Redesigning a minibinder for anaerobic ribonucleoside-triphosphate reductase-activating protein

The target is a bacterial anaerobic ribonucleoside-triphosphate reductase-activating protein: MDLGILDSTTLRIAGAVSESIVDGPGIRYTIFTQGCLLHCKECHNPQSQPLDGGIEVSLRVLYNEIKENPLIKGVTYSGGEPFLQVKPLIILSKILKEQNYSLWSYSGYTFDKLAKNPQTLELLKLLDVIVDGPFVDTLKSYEIDFRGSTNQRIIDVQRSLQSNTVVKLAGYR

The starting design is a 70-residue minibinder: SYLEEFLRAVELAKALIRELQFKGAPMSIIIYAYEELRKIVKEARSGSASFEEALRRAEELIRFIREALQ

Backbone model:
Amino acid sequence: MDLGILDSTTLRIAGAVSESIVDGPGIRYTIFTQGCLLHCKECHNPQSQPLDGGIEVSLRVLYNEIKENPLIKGVTYSGGEPFLQVKPLIILSKILKEQNYSLWSYSGYTFDKLAKNPQTLELLKLLDVIVDGPFVDTLKSYEIDFRGSTNQRIIDVQRSLQSNTVVKLAGYR
Amino acid sequence: SYLEEFLRAVELAKALIRELQFKGAPMSIIIYAYEELRKIVKEARSGSASFEEALRRAEELIRFIREALQ
């Protein structure tokens, strides 16, 4: 892919964490995208809900921060709803996959819904793992890995697409 | 390399912290372990600690967590 597109493409973010230990395996660069339509009760990231909040950054800035960090083996999309910004994330994700980064994403939408829409499916196909499902306060748990509530699933995206059924990632509760 | 060893130590420490959580260890111990690991990673990222120093600190943390699991 032509890397010049990184300069001309922007993503709206609430922020980023360059060395997260809590958003997937290893040490990850976590991008908190801005904007969410789900309006989850007791949302953990309410500042990420407004569609016009946060800041716009070029994909170049994000890519450079990821590339320059020798600790980073993977990138996680989180924040509001990453799948509201599929076009810039597809561009970034293709480049990151070409360089062998692991890609995880959270989404308030289910895997099944994302797989049915061609545009969200294109981004989904680039992920190794998706943690799907909205945060549900009445199902809140502190005893489950990488999830805020028990309705959320850690899904092996590639195996799920290959088998046409949801396959959860092994080794997590 | 020390970087590769450090990254493996971070993964092990994270797994042990999850085990503390699963076994219901005191929250003060869980919070300490996460905060110490985060500090170690930040110092390695910024260059204020070498990867060799970061590895030694991660190994000390791993020992602390293993003792807490017993």
């Amino acid at each position: 892919m032509d890397l010049g597109i990184l300069d001309s493409t922007t993503l709206r973010i609430a922020g980023a964490v360059s060395e997260s230990i809590v958003d997937g395996p290893g040490i990850r660069y976590t991008i908190f995208t801005q904007g969410c339509l789900l309006h989850c009760k007791e949302c953990h990231n309410p500042q990420s809900q407004p569609l016009d909040g946060g800041i716009e950054v070029s994909l170049r800035v994000l890519y450079n921060e990821i590339k320059e960090n020798p600790l980073i083996k993977g990138v996680t999309y989180s924040g509001g709803e990453p799948f509201l910004q599929v076009k810039p994330l597809i561009i970034l994700s293709k480049i990151l996959k070409e360089q062998n980064y692991s890609l995880w994403s959270y989404s308030g939408y289910t895997f099944d819904k994302l797989a049915k829409n061609p545009q969200t499916l294109e981004l989904l196909k680039l992920l190794d793992v998706i943690v799907d499902g909205p945060f549900v306060d009445t199902l809140k748990s502190y005893e489950i890995d990488f999830r805020g509530s028990t309705n959320q699933r850690i899904i092996d995206v590639q195996r799920s697409l290959q088998s046409n059924t949801v396959v959860k990632l092994a080794g997590y509760r | 390399s020390y970087l590769e060893e450090f990254l493996r130590a971070v993964e092990l420490a994270k797994a042990l912290i999850r085990e503390l959580q699963f076994k219901g260890a005191p929250m003060s111990i869980i919070i300490y372990a996460y905060e110490e690991l985060r500090k170690i990673v930040k110092e390695a990222r910024s260059g204020s600690a070498s990867f060799e120093e970061a590895l030694r600190r991660a190994e000390e943390l791993i020992r602390f967590i293993r003792e807490a699991l017993q």

All structures and outcomes here are computed predictions, not laboratory measurements.

Does K14Y/F22Q/R45H improve binding to the target? No, predicted binding is far worse. In the starting design, our first baseline, binder K14 hydrogen-bonds to the backbone of target I21, G24 and G26, while binder F22 and R45 rest against target R173 and L71, respectively. The variant cannot be placed reliably. Tyrosine may be too bulky for that stretch of backbone, but any of the substitutions could be responsible.

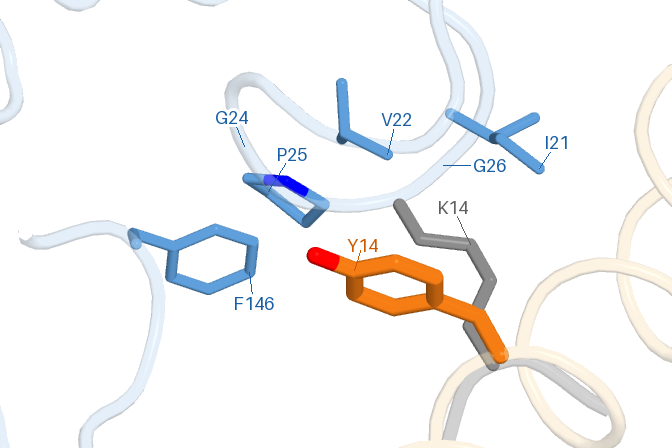
K14Y on the baseline's pose near target I21, G24 and G26, with the old side chain gray, the new one orange and target residues blue. Dashes in these pictures mark polar contacts in a single prediction; the description keeps to bonds found in a majority of the models.

Does the R18Y/F22Q/R45N variant lose affinity for the target? Yes, a large loss is predicted, and no dependable pose emerges. Binder R18, on helix 1, normally forms a salt bridge with target D145, which uncharged tyrosine cannot reproduce. That is a plausible cost, although the side chains meeting target R173 and L71 change too.

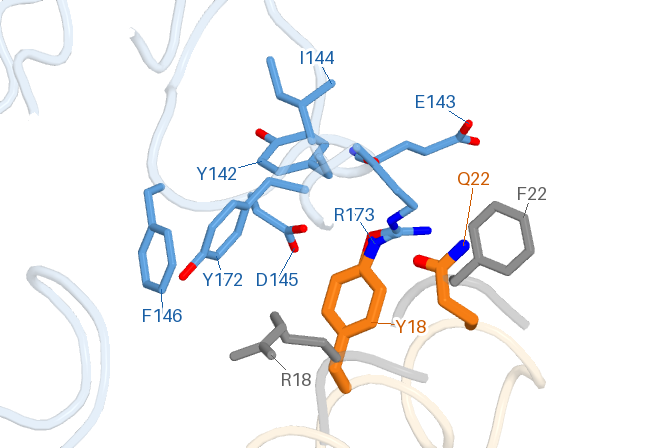
R18Y and F22Q with target D145, F146, Y172 and R173.

Is K14L bad news for binding? No, it is predicted to be neither good nor bad. Leucine gives up lysine's backbone hydrogen bonds and simply lies against target I21 and G26. Perhaps those bonds only just repay the cost of taking a charged group out of water, so a nonpolar side chain does equally well. The baseline stays.

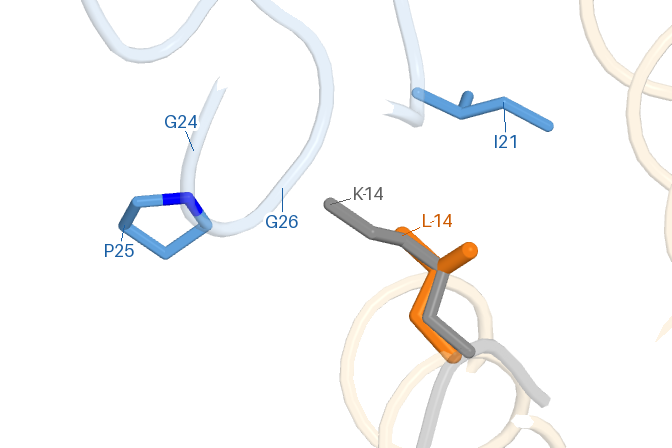
K14L beside target I21, G24, P25 and G26.

What does L7E/E11D/F22H/P26D mean for target engagement? Probably no change in predicted strength, though the binder adopts a different pose. Binder positions 7, 11 and 22 let go of target L71, P25, G26 and R173, while the binder's new loop residue D26 hydrogen-bonds to target N117. This says little about the original interface, and the variant is not kept.

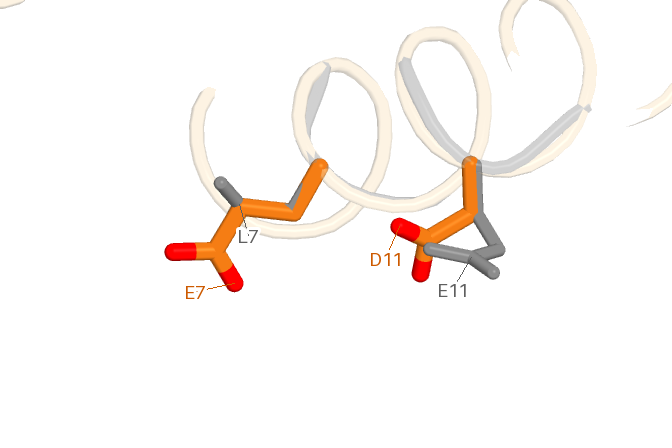
L7E and E11D with the old binder laid onto the new pose, and no target residue near enough to draw.

Does K14Q make this binder stickier? Yes, it is predicted to be far stickier, and it becomes the baseline. Glutamine keeps the hydrogen bonds to the backbone of target I21, G24 and G26 and fits against target P25 and G26. Binder R18 gains contact with target F146, and binder E11 trades its hydrogen bond to target G26 for packing. A neutral amide seems to offer what lysine and leucine each only partly supply: hydrogen bonding without a charge to bury.

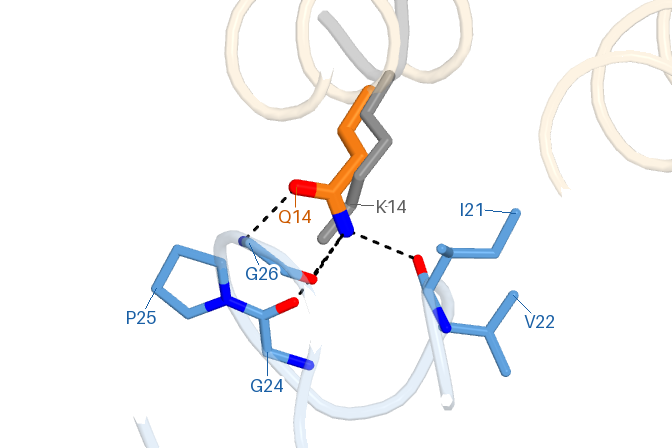
K14Q beside target I21, V22, G24, P25 and G26.

How does E11Y/F22R/A44M rate as a change to binding? Most likely very harmful, as the model finds no convincing placement. In the baseline, binder E11 meets target G26, binder F22 meets target R173, and binder A44 just grazes target L71. Larger residues at 11 and 44 might crowd the interface, and arginine at 22 might repel target R173.

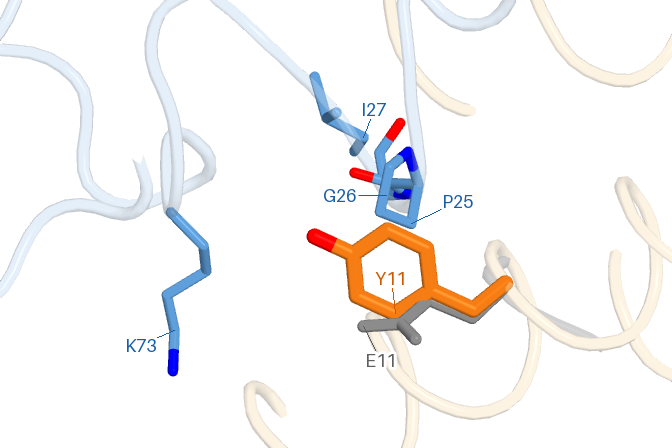
E11Y on the baseline's pose near target P25, G26, I27 and K73.

Does L7A/E19D/L37Y improve binding? No, it makes predicted binding much worse and leaves the pose uncertain. Binder L7 ordinarily covers target L71 and K73, binder E19 forms a salt bridge with target R173, and binder L37 sits on target I21. Shortening the first two side chains while enlarging the third could leave gaps in some places and crowding in another.

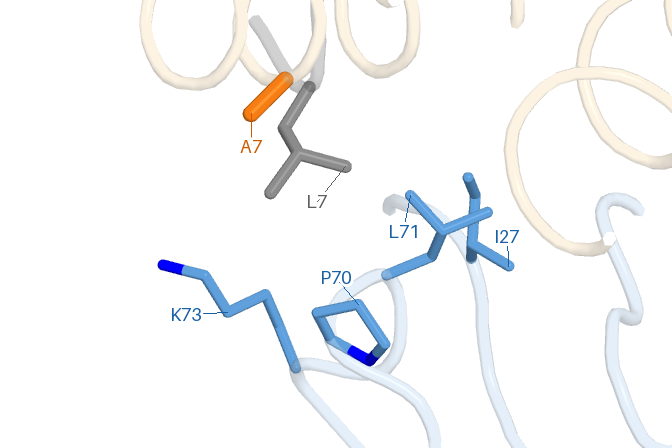
L7A on the baseline's pose near target I27, P70, L71 and K73.

Does the L7R/F22H/M27F/V41I variant lose affinity? No, predicted affinity is preserved. Binder R7 hydrogen-bonds to the backbone of target P70, binder H22 hydrogen-bonds to target D145 and R173, and binder F27 reaches target Y142. Binder I41 keeps valine's contacts with target E19 and I27. However, position 7 leaves target L71 and brings a positive charge near target K73, which may cancel the gains. The baseline is unchanged.

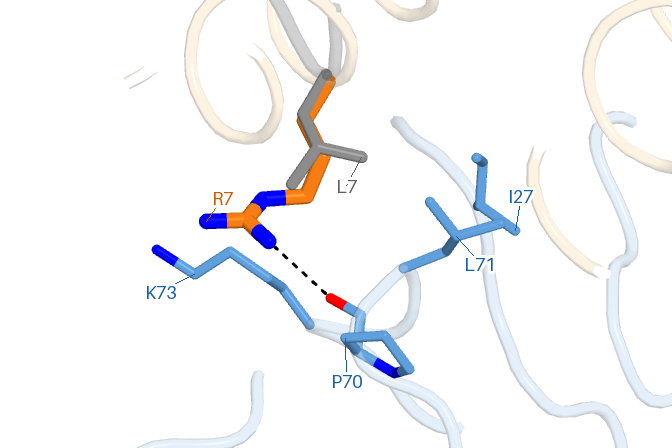
L7R with target I27, P70, L71 and K73.

Is L7E/I31L/Y32H/V41I bad news for binding? Yes, the prediction is very bad news. Binder E7 forms a salt bridge with target K73 in place of leucine's packing against target L71 and K73. Binder I41 keeps the same partners, and positions 31 and 32 have no lasting target contact. The salt bridge may be poor compensation for hydrophobic packing, though effects within helix 2 cannot be excluded.

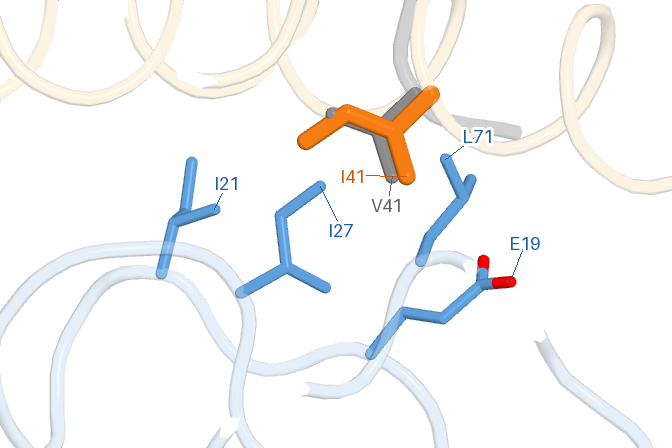
V41I with target E19, I21, I27 and L71.

What is the consequence of F22D/L37W/F51R for engagement? It is expected to be far weaker. The original hydrophobic side chains touch target R173, I21 and L71, respectively. With two now charged and one enlarged, the binder settles differently: its D22 hydrogen-bonds to target H39, its W37 meets target L51 and D52, and its R51 finds no regular partner. These contacts apparently cannot replace the old ones.

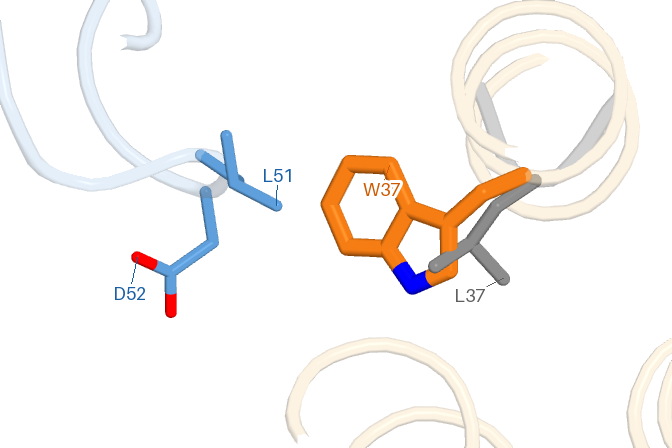
L37W near target L51 and D52, with the old binder laid onto the new pose.

Does R8E/V41I/F51Y make the binder stickier? Yes, it is modelled as stickier, and all three substitutions join K14Q in the baseline. Binder E8 is off the interface, I41 still touches target E19 and I27, and binder Y51 still touches target L71. Binder Q14, Y34 and R38 now close around target I21. Snugger packing may help, but similar contacts arose in the earlier V41I variants without a gain, so no single substitution earns the credit.

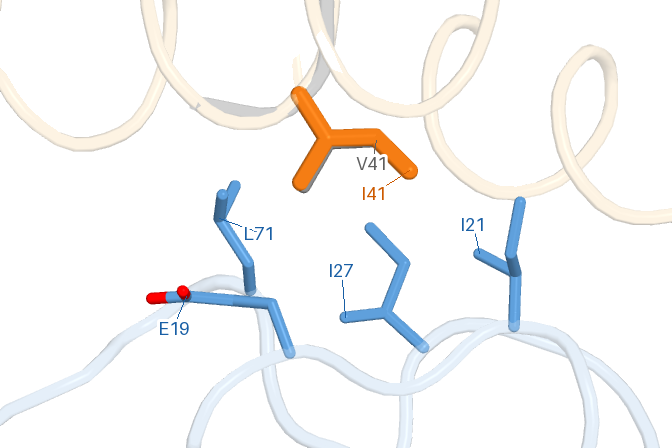
V41I among target E19, I21, I27 and L71.

How does E5R/K39R/R45S rate? Neutral, most likely, for predicted binding, so it is set aside. In this baseline, binder R45 forms a salt bridge with target E19 and leans on target N69. Serine offers a hydrogen bond to target E19 instead, while binder positions 5 and 39 stay clear of the target. The salt bridge therefore appears replaceable.

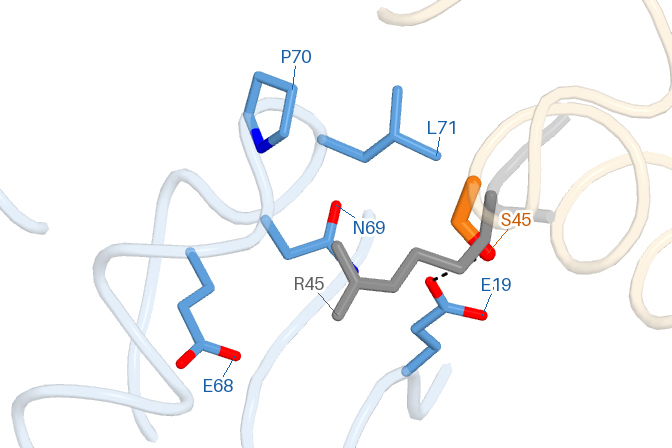
R45S with target E19, N69 and L71.

Does I31N/K39R/R45S/R57Q improve binding? Yes, predicted binding improves, and this becomes the baseline. Binder S45 again swaps the salt bridge for a hydrogen bond to target E19, and now also touches target L71. Binder positions 31, 39 and 57 make no persistent target contact. Since the previous variant also carries K39R/R45S, the difference presumably involves I31N, R57Q or the absence of E5R, in a way the contacts do not explain.

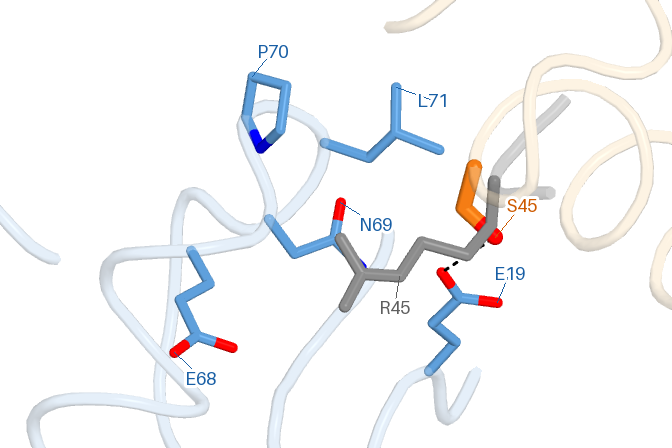
R45S beside target E19, N69, P70 and L71.

Does the L3F/E11A/R18M/F22L variant lose affinity? Yes, predicted affinity falls sharply. Binder F3 settles against target P70, L71 and K73, where leucine hardly reached, but A11 loses target G26 and binder L22 loses target E143. Binder M18 stays against target D145 and F146, without the salt bridge or the contact with target Y172. Binder Q14 also loses some packing. The losses along helix 1 seem to outweigh the added aromatic contact.

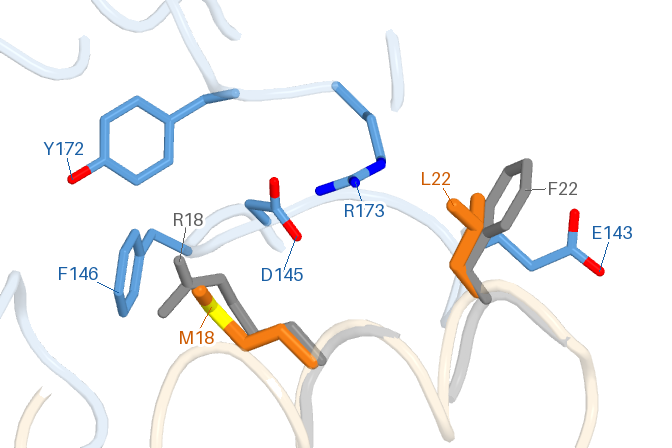
R18M and F22L with target E143, D145, F146, Y172 and R173.

Is L7R/R18E/K42H/A44L bad news for binding? Yes, computed binding is far weaker. Binder E18 puts a negative charge beside target D145, turning a salt bridge into a likely repulsion. Binder R7 exchanges leucine's packing for hydrogen bonds to the backbone of target P70 and I72, binder L44 gains a firmer contact with target L71, and binder position 42 still only brushes target E19. The charge reversal is the leading suspect, though it is not tested alone.

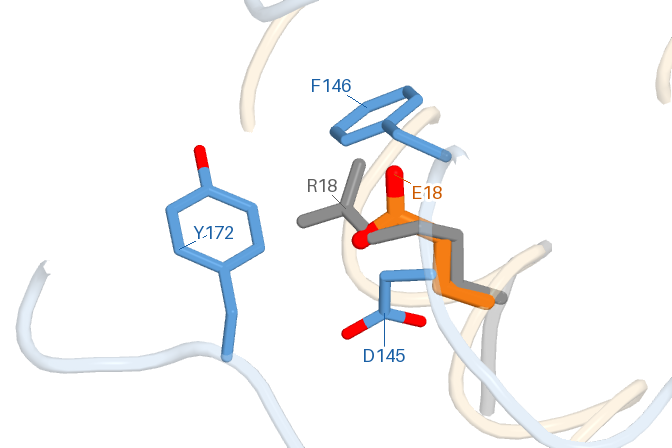
R18E with target D145, F146 and Y172.

What does F6Y/L7E/L12E/S45A do to engagement? It is predicted to be much weaker, with no trustworthy pose. Binder F6, L7 and S45 all touch target L71 in the baseline, and alanine cannot keep serine's hydrogen bond to target E19. Binder L12 lies outside the interface, but a charge there could unsettle the helical bundle.

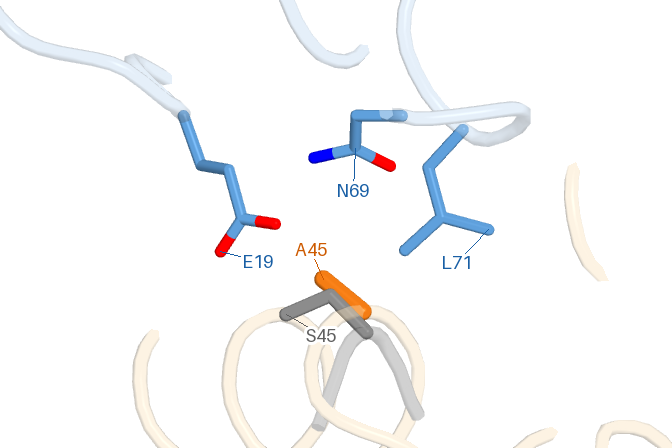
S45A on the baseline's pose near target E19, N69 and L71.

Does Y34L make the binder stickier? No, it is predicted to be about equally sticky and is not adopted. Tyrosine spans target I21 and V22, whereas leucine reaches only I21, and binder S45 also slips off target L71. Neither the aromatic ring nor those lost contacts seem essential.

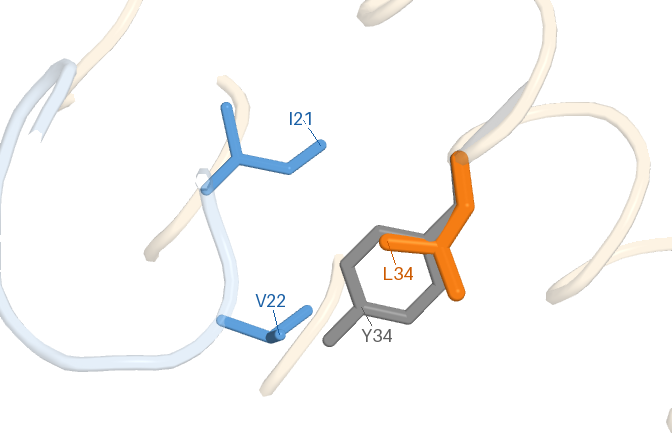
Y34L beside target I21 and V22.

How does F22Y/E35D/R66E rate? Most likely neutral, according to the model, so the baseline stands. Binder Y22 keeps phenylalanine's contact with target R173 but not with target E143, and binder S45 again loses target L71. Binder positions 35 and 66 remain off the interface. Either aromatic ring appears to suit the neighbouring arginine.

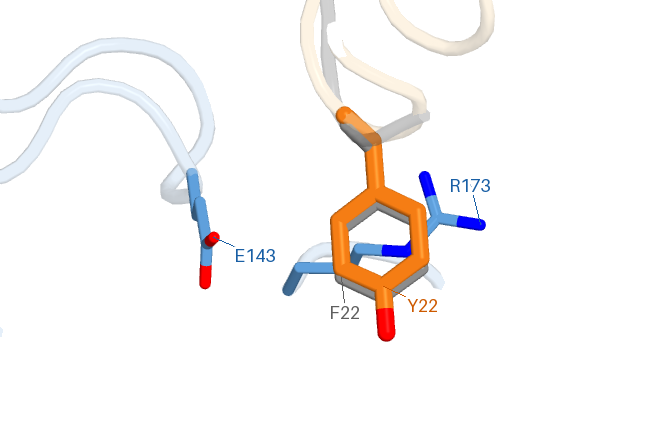
F22Y with target E143 and R173.

The best design overall carries R8E/K14Q/I31N/K39R/V41I/R45S/F51Y/R57Q, has a confidently modelled interface, and is predicted to bind far better than the start: SYLEEFLEAVELAQALIRELQFKGAPMSIINYAYEELRRIIKEASSGSASYEEALRQAEELIRFIREALQ

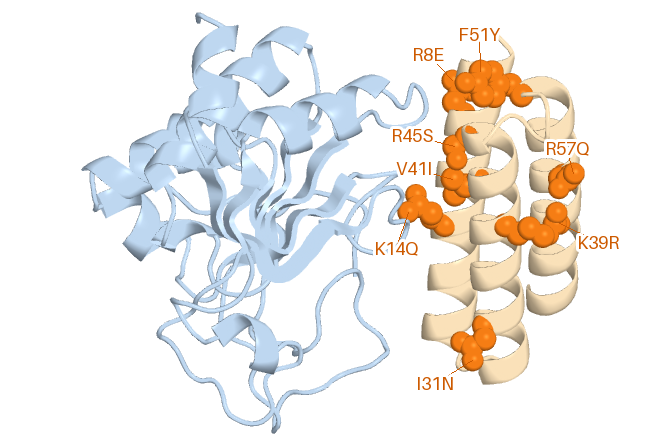
The final complex, with the target pale blue, the binder pale orange and side chains that differ from the start as orange spheres.

Against this target, the predictions most clearly favor glutamine at binder position 14, a neutral hydrogen-bonding partner for the loop backbone at target I21, G24 and G26. It is the only gain traced to a single substitution. They also favor keeping arginine at binder position 18 opposite target D145, with binder E19 and an aromatic residue at 22 beside target R173, although this evidence comes from combined substitutions.

Around those contacts, the favored design is largely hydrophobic: binder F6, L7 and Y51 surround target L71, binder V10 and I41 cover target I27, and binder L37 and a tyrosine or leucine at 34 cover target I21. A small polar serine suffices at binder position 45, facing target E19. The changes to avoid, judging by the variants predicted to bind much less well, are removing or reversing the charge at binder position 18, placing a large aromatic residue at 37, and trading the packing around target L71 for charged side chains, even when they offer a new salt bridge.